# Designing a minibinder against glyoxalase

The target is glyoxalase: MTVTVRETGKVGIPVAVKPIPEGYPRVTPYLCVDGAAAAIDFYVSVLGAVERMRMPAPGGTIGHAELTLGNSVIMLADEFPSMDFRSPKTVGGTPITLHLYVEDVDAVFAKALARGAKELSPVKDEFYGDRTGQLEDPFGHRWNLATHVEDVPEEEMEKRAKEALQSVQPPSDAA

The starting minibinder, our first reference: GVEEAFLEVFIKVLEKPGRKFEIEIRLNKDRTIYYTFWKAGGNHYIKVKWVDRAAGTVREVEQQLPSNIFYRQLQLLQ

Backbone model:
Amino acid sequence: MTVTVRETGKVGIPVAVKPIPEGYPRVTPYLCVDGAAAAIDFYVSVLGAVERMRMPAPGGTIGHAELTLGNSVIMLADEFPSMDFRSPKTVGGTPITLHLYVEDVDAVFAKALARGAKELSPVKDEFYGDRTGQLEDPFGHRWNLATHVEDVPEEEMEKRAKEALQSVQPPSDAA
Amino acid sequence: GVEEAFLEVFIKVLEKPGRKFEIEIRLNKDRTIYYTFWKAGGNHYIKVKWVDRAAGTVREVEQQLPSNIFYRQLQLLQ
Repeated sequence: MTVTVRETGKVGIPVAVKPIPEGYPRVTPYLCVDGAAAAIDFYVSVLGAVERMRMPAPGGTIGHAELTLGNSVIMLADEFPSMDFRSPKTVGGTPITLHLYVEDVDAVFAKALARGAKELSPVKDEFYGDRTGQLEDPFGHRWNLATHVEDVPEEEMEKRAKEALQSVQPPSDAA
Repeated sequence: GVEEAFLEVFIKVLEKPGRKFEIEIRLNKDRTIYYTFWKAGGNHYIKVKWVDRAAGTVREVEQQLPSNIFYRQLQLLQ
């Protein structure tokens, strides 16, 4: 590996200020992880993220990274205790679940579990037309993964919602 | 190494606004990553280019880098 620095040019006409920079959605999660390089590998290989940048921090850690997930962006970095930037593993949990639509939730969920994610809820068809499951990734972040599999018409939706309420009641024979 | 190159370029971008500075990271004979940084109109910018000669592919992204991220990275590297 070699690293070289050089000046490559000059900037032309100044660019007008954009209050919302190109390439950033309105809300972008910034994840703290213990092991950001491994987290990037996981999110790229399992969730279909595409790495957009990574910048180093001391000790061979990652000070800032950005991944795209379709039309969304996530930011992430290694822990930096002097700035109180701590991972879910250090804190002991997280109050946030990230909702992600994917083309094939079964394939993604299985791949995540094979790569060390923990199942929180199994993948199943919900009455409202999503096939969804929930997991905790190896870095302690929570994901609700879903594939929209059916556009349920309003009348059918009302019917299914009524039936779903009946199925959540305690079994009378178990009581 | 890589950390020193990023620090050097971040300082140069601040010292010489309007100039583009490139970090070339040759990972191996087939793979090279280029980072280019510059400052224009009070804003910071980044270009990242990946070259994979074995696969015959090139990918690049050019965008604004939010100023808070630039200065936090500079702080981390010092």

All structures and binding changes here are computed predictions, not laboratory observations.

## 1. E24Q

Does the binder's Glu24, which hydrogen-bonds from strand 1 to target Thr4, need its charge? Apparently not: predicted affinity holds steady, and the reference stays. Glutamine loses the side-chain bond but keeps the backbone pairing, which probably matters more.

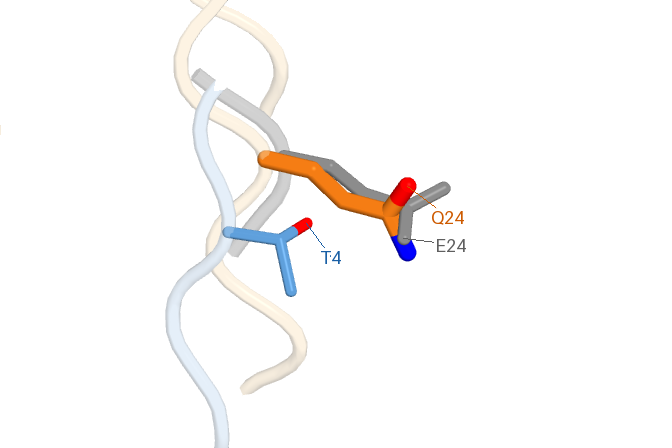
E24Q beside target Thr4, with the old side chain gray, the new one orange and the target blue. Dashes in these pictures mark polar contacts in a single prediction; a bond that most other predictions lack is treated as absent in the text.

## 2. I69L and R72Q

In binder helix 2, Ile69 touches target His64 and Met75, while Arg72 hydrogen-bonds to target Tyr30 and His64. What if both change?

The mutant ranks level with the reference and is set aside. Leucine keeps the His64 contact and glutamine only grazes the target, suggesting that arginine's bonds are dispensable.

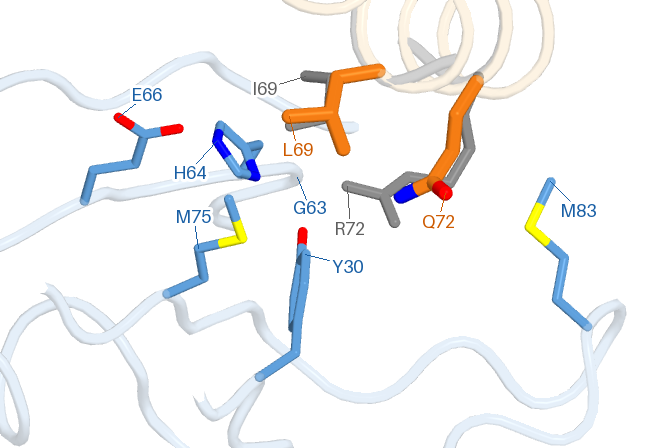
I69L and R72Q among target Tyr30, His64, Met75 and Met83.

## 3. F6R, G18A, E24R and R59D

Binder Phe6 rests against target Met55 and Pro56, while Gly18, Glu24 and Arg59 hydrogen-bond to target Val11, Thr4 and Glu51, respectively. How does replacing all four turn out?

Predicted affinity falls sharply, and the rejected mutant cannot be placed reliably. A charge in Phe6's nonpolar site is one plausible cause, though no mutation is tested separately.

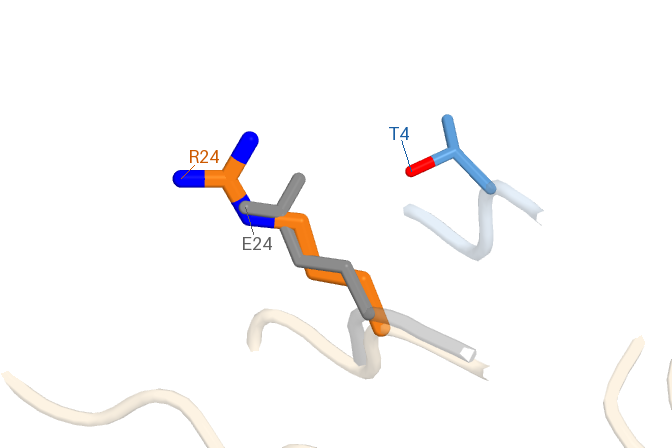
E24R near target Thr4, with the mutant laid onto the reference pose.

## 4. V9L

What does an extra carbon do at binder Val9, where helix 1 meets target Val5? Predicted binding is weaker, so valine stays. Leucine still reaches Val5, but contacts elsewhere with target Pro56, Arg6 and Tyr30 drop away, perhaps because its bulk shifts the binder.

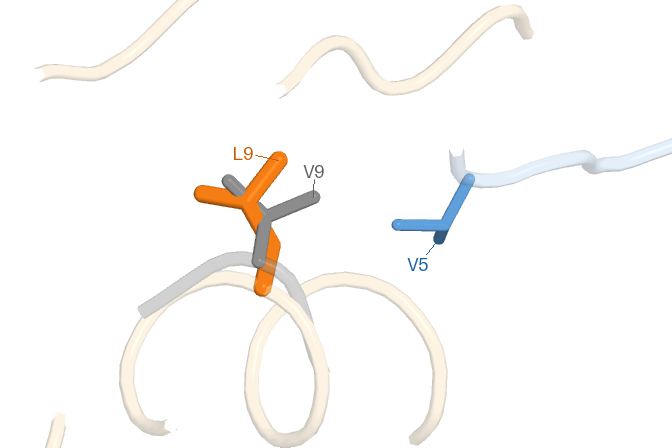
V9L beside target Val5.

## 5. F6Y, E22K, I23T and E24Q

On binder strand 1, Glu22 forms a salt bridge with target Arg6, Ile23 skims the target's strand, and Glu24 bonds to its Thr4. What if they change along with Phe6, which covers target Met55?

The mutant ranks far lower and is dropped, its placement uncertain. Lysine may repel Arg6, but the new hydroxyls at positions 6 and 23 could also disturb nonpolar packing.

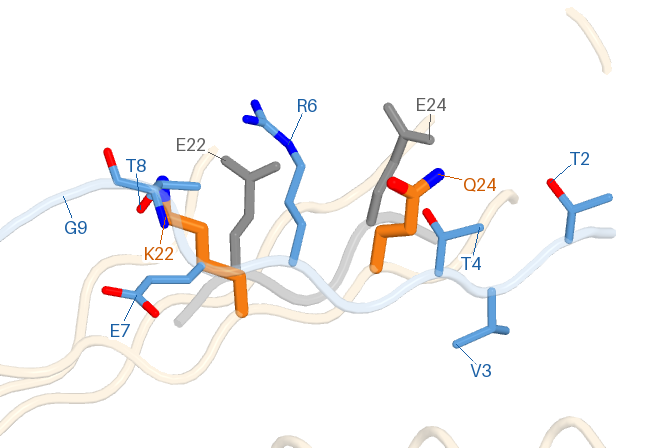
E22K and E24Q overlaid on the reference pose, near target Thr4, Arg6 and Thr8.

## 6. E24I and L77F

Binder Glu24 bonds to target Thr4, and Leu77 in helix 2 touches target Pro56. What does more nonpolar surface do here?

Predicted binding is about the same, so neither mutation is kept. Isoleucine retains the backbone bond and meets target Arg6, while phenylalanine moves to target Ala57 and Pro58. Packing lost elsewhere may offset these gains.

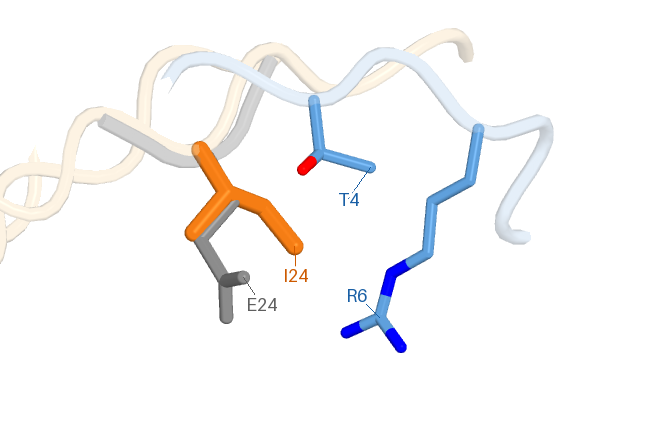
E24I with target Thr4 and Arg6.

## 7. Q75E

What happens when binder Gln75, lying against target Met83 from helix 2, becomes acidic? Predicted affinity rises, and this mutant becomes the reference. Glutamate touches the same methionine, so the contacts do not explain the gain.

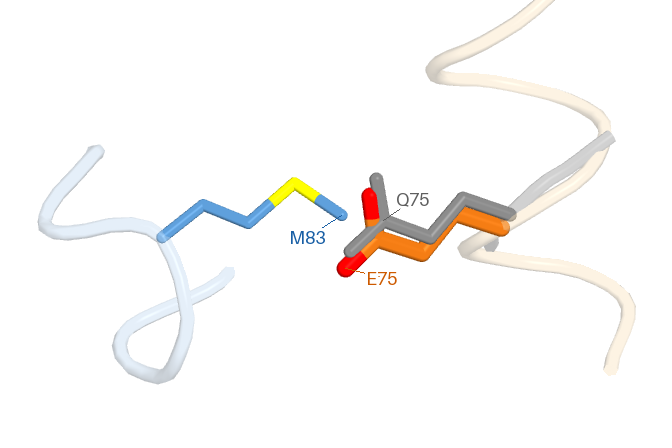
Q75E beside target Met83.

## 8. R19N and I25V

Binder Arg19 forms a salt bridge with target Glu7 close to target Lys10, and Ile25 nestles against target Met1 and Val3. How do shorter side chains fare on strand 1?

Predicted binding is much weaker, and the reference stands. With no dependable structure, it is only a guess that the strand loses its hold at both ends.

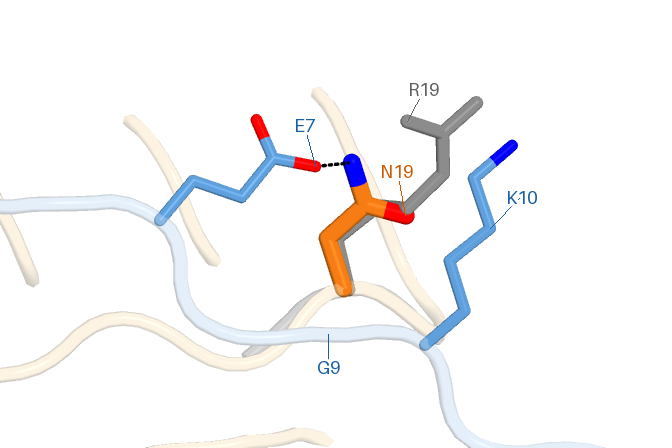
R19N near target Glu7, Gly9 and Lys10.

## 9. W38L and L76Y

What follows from shrinking binder Trp38, on strand 2 against target Val11, while enlarging Leu76, on helix 2 against target Phe80 and Met83?

This pair ranks lower and is discarded. Those contacts persist and tyrosine adds target Gly63, but binder Lys20 and Arg72 lose some packing. Either leucine covers Val11 less well or tyrosine crowds its site, or possibly neither explains the loss.

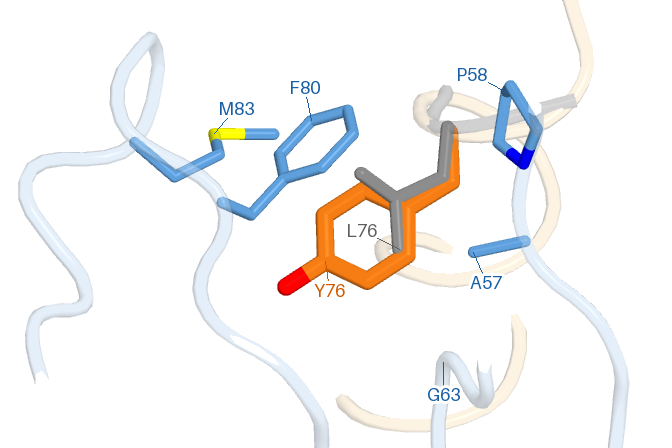
L76Y among target Gly63, Phe80 and Met83.

## 10. R19E

Binder Arg19 sits between the target's acidic Glu7 and basic Lys10. What does reversing its charge do?

Predicted affinity hardly moves, and arginine stays. Glutamate forms a salt bridge with Lys10 but lies near Glu7, apparently trading one mix of attraction and repulsion for another. Losing the Glu7 bridge is therefore unlikely to explain mutant 8 alone.

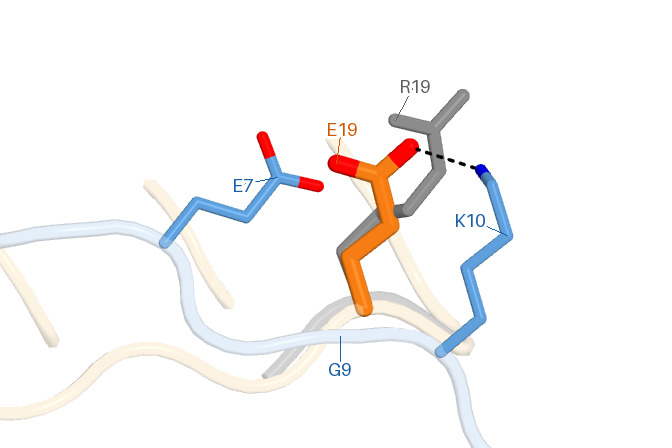
R19E with target Glu7 and Lys10.

## 11. W38Y

Can a smaller aromatic ring replace binder Trp38 against target Val11? The mutant ranks about equally, leaving the reference in place. Tyrosine keeps the contact, so tryptophan's second ring seems unnecessary.

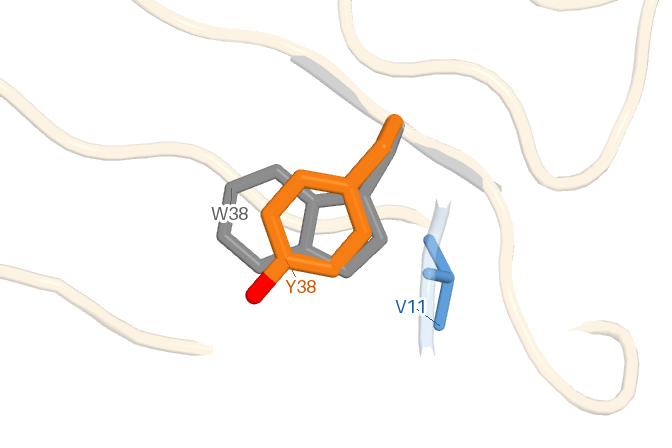
W38Y beside target Val11.

## 12. R26K

Binder Arg26 pairs its backbone with target Thr2. Does it matter which basic residue sits here on strand 1?

Predicted binding is essentially unchanged, and arginine remains. Lysine makes the same hydrogen bond, which involves no side-chain atoms.

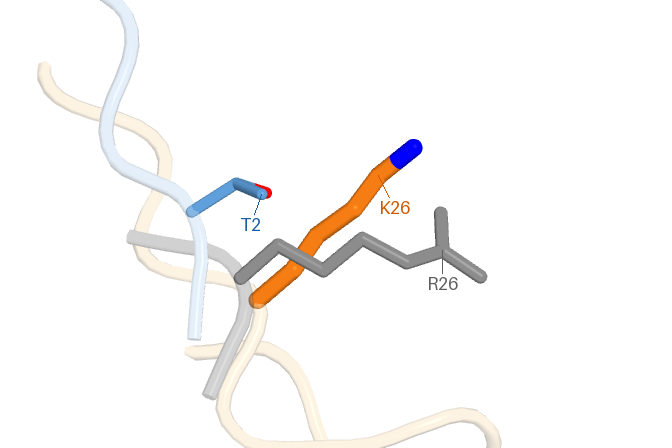
R26K beside target Thr2.

## 13. L27E and L76I

What if binder Leu27, touching target Met1 from strand 1, turns acidic while Leu76, against target Phe80 and Met83, changes its branching?

The mutant ranks higher, and both mutations join the reference. Glutamate only brushes Met1, whereas isoleucine keeps leucine's partners and adds target Ala57 and Gly63. A snugger fit at 76 is a plausible reason, though the two effects cannot be separated.

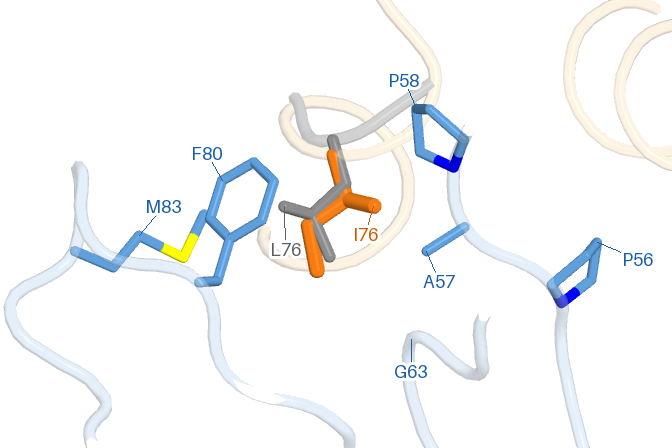
L76I among target Ala57, Gly63, Phe80 and Met83.

## 14. A40V

Binder Ala40, on strand 2, now scarcely reaches target Val11. What does a larger side chain bring?

Predicted affinity stays level, so alanine is retained. Valine contacts target Val11 and Pro14, but this extra packing seems worth little alone.

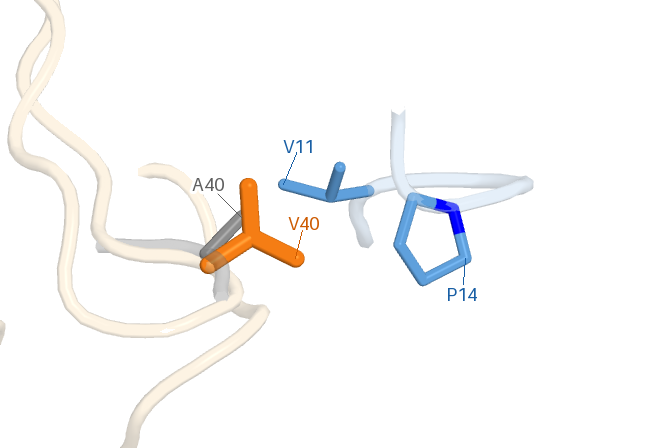
A40V with target Val11 and Pro14.

## 15. E8R and I76A

Binder Glu8 in helix 1 touches target Val5, and Ile76 fills the patch around target Phe80. What comes of reversing the first's charge and trimming the second?

Predicted affinity falls, and neither change is kept. Arginine still meets Val5, but alanine loses target Ala57, Gly63 and Met83. Lost nonpolar contact is the likelier cause, although the charge may contribute.

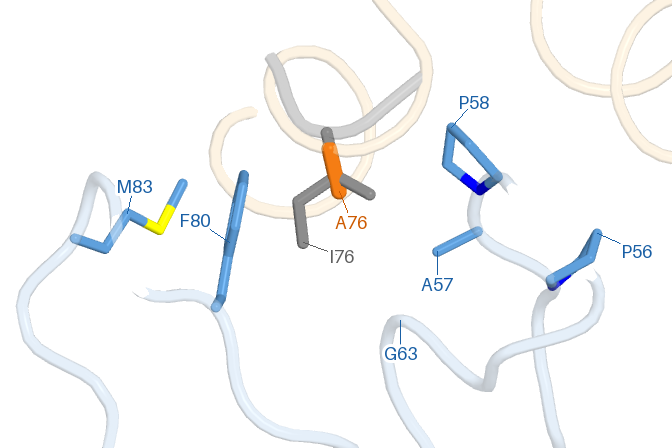
I76A among target Ala57, Gly63, Phe80 and Met83.

## 16. E24Q, A40V, H44F and Q63L

Binder Gln63, on strand 4, hydrogen-bonds to target Tyr24, Arg52 and Glu66, while His44, on strand 3, has no steady partner. What if both turn nonpolar, alongside the earlier mutations facing target Thr4 and Val11?

Predicted binding is stronger, and all four carry forward. Leu63 lies against target Gly23, Tyr24 and Arg52. Binder Gln24 and Val40 behave as before, and Phe44 still finds no lasting contact. Since E24Q and A40V were each neutral earlier, suspicion falls on the other two. Leucine may avoid the cost of stripping water from an amide, or phenylalanine may support the binder's fold.

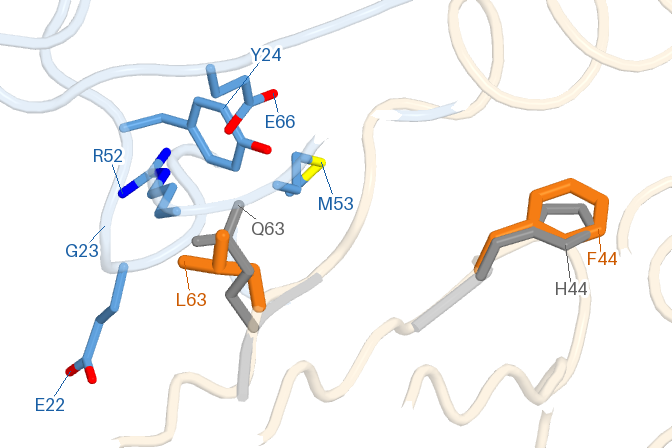
Q63L and H44F, shown with target Gly23, Tyr24, Arg52 and Glu66.

## 17. E22V

Can a nonpolar residue stand in for binder Glu22, the salt-bridge partner of target Arg6? The mutant ranks lower, so glutamate stays. Valine preserves the backbone bond and touches target Arg6 and Thr8, which points to the missing charge pair, though some packing on target Met53 and Gly23 also disappears.

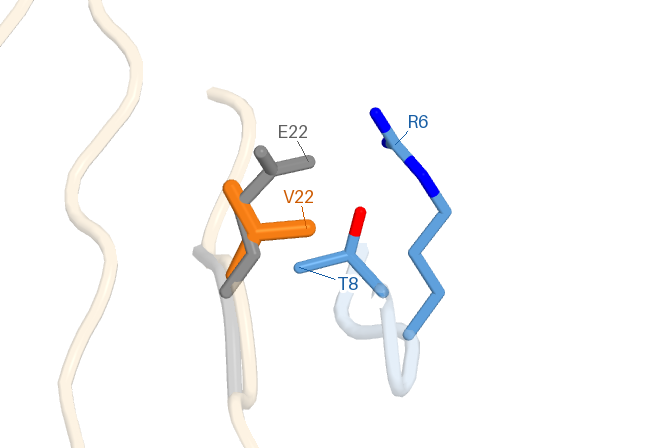
E22V with target Arg6 and Thr8.

## 18. Q24E, W38Y, L63Q and I76L

Binder Gln24, Leu63 and Ile76 face target Thr4, Tyr24 and Phe80, respectively. What if all three revert, while tyrosine replaces Trp38 against target Val11?

Predicted affinity falls, and the reference holds. Glu24 and Gln63 regain their hydrogen bonds and Tyr38 keeps its contact, but Leu76 loses target Ala57 and Gly63. Changes at 24 and 38 were neutral alone, so nonpolar fit at 63, 76 or both probably outweighs the restored bonds.

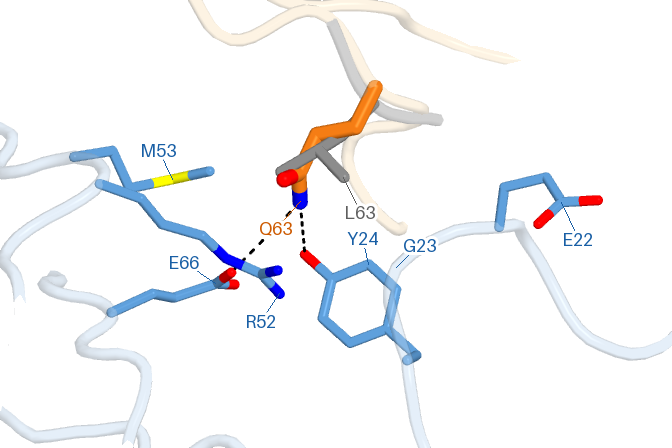
L63Q among target Tyr24, Arg52, Met53 and Glu66.

## What this target wants from a binder

The best design is mutant 16, which carries E24Q, L27E, A40V, H44F, Q63L, Q75E and L76I and ranks far higher than the start.

Its sequence: GVEEAFLEVFIKVLEKPGRKFEIQIRENKDRTIYYTFWKVGGNFYIKVKWVDRAAGTVREVELQLPSNIFYRQLEILQ

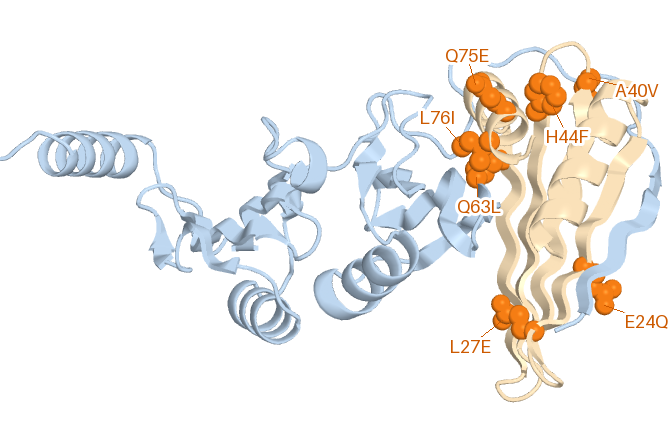
The final complex, with the target pale blue, the binder pale orange and the mutated side chains as orange spheres.

The predictions favor a binder whose strand 1 pairs backbone to backbone with the target from Thr2 to Gly9, with glutamate at binder position 22 facing target Arg6. Binder positions 19, 24 and 26 tolerate some substitutions, and 38 accepts tryptophan or tyrosine.

They also favor nonpolar cover for target Met53, Met55 and Pro56, supplied by binder residues including Phe6, Phe37 and Leu65. The binder does best with valine at 9 and glutamate at 75, and with leucine at 63 and isoleucine at 76, though these last two preferences rest on combined mutations.

The predictions argue against enlarging Val9 or removing Glu22's charge. Less certainly, they disfavor polar groups at 6, a shorter side chain at 25, and alanine or tyrosine at 76.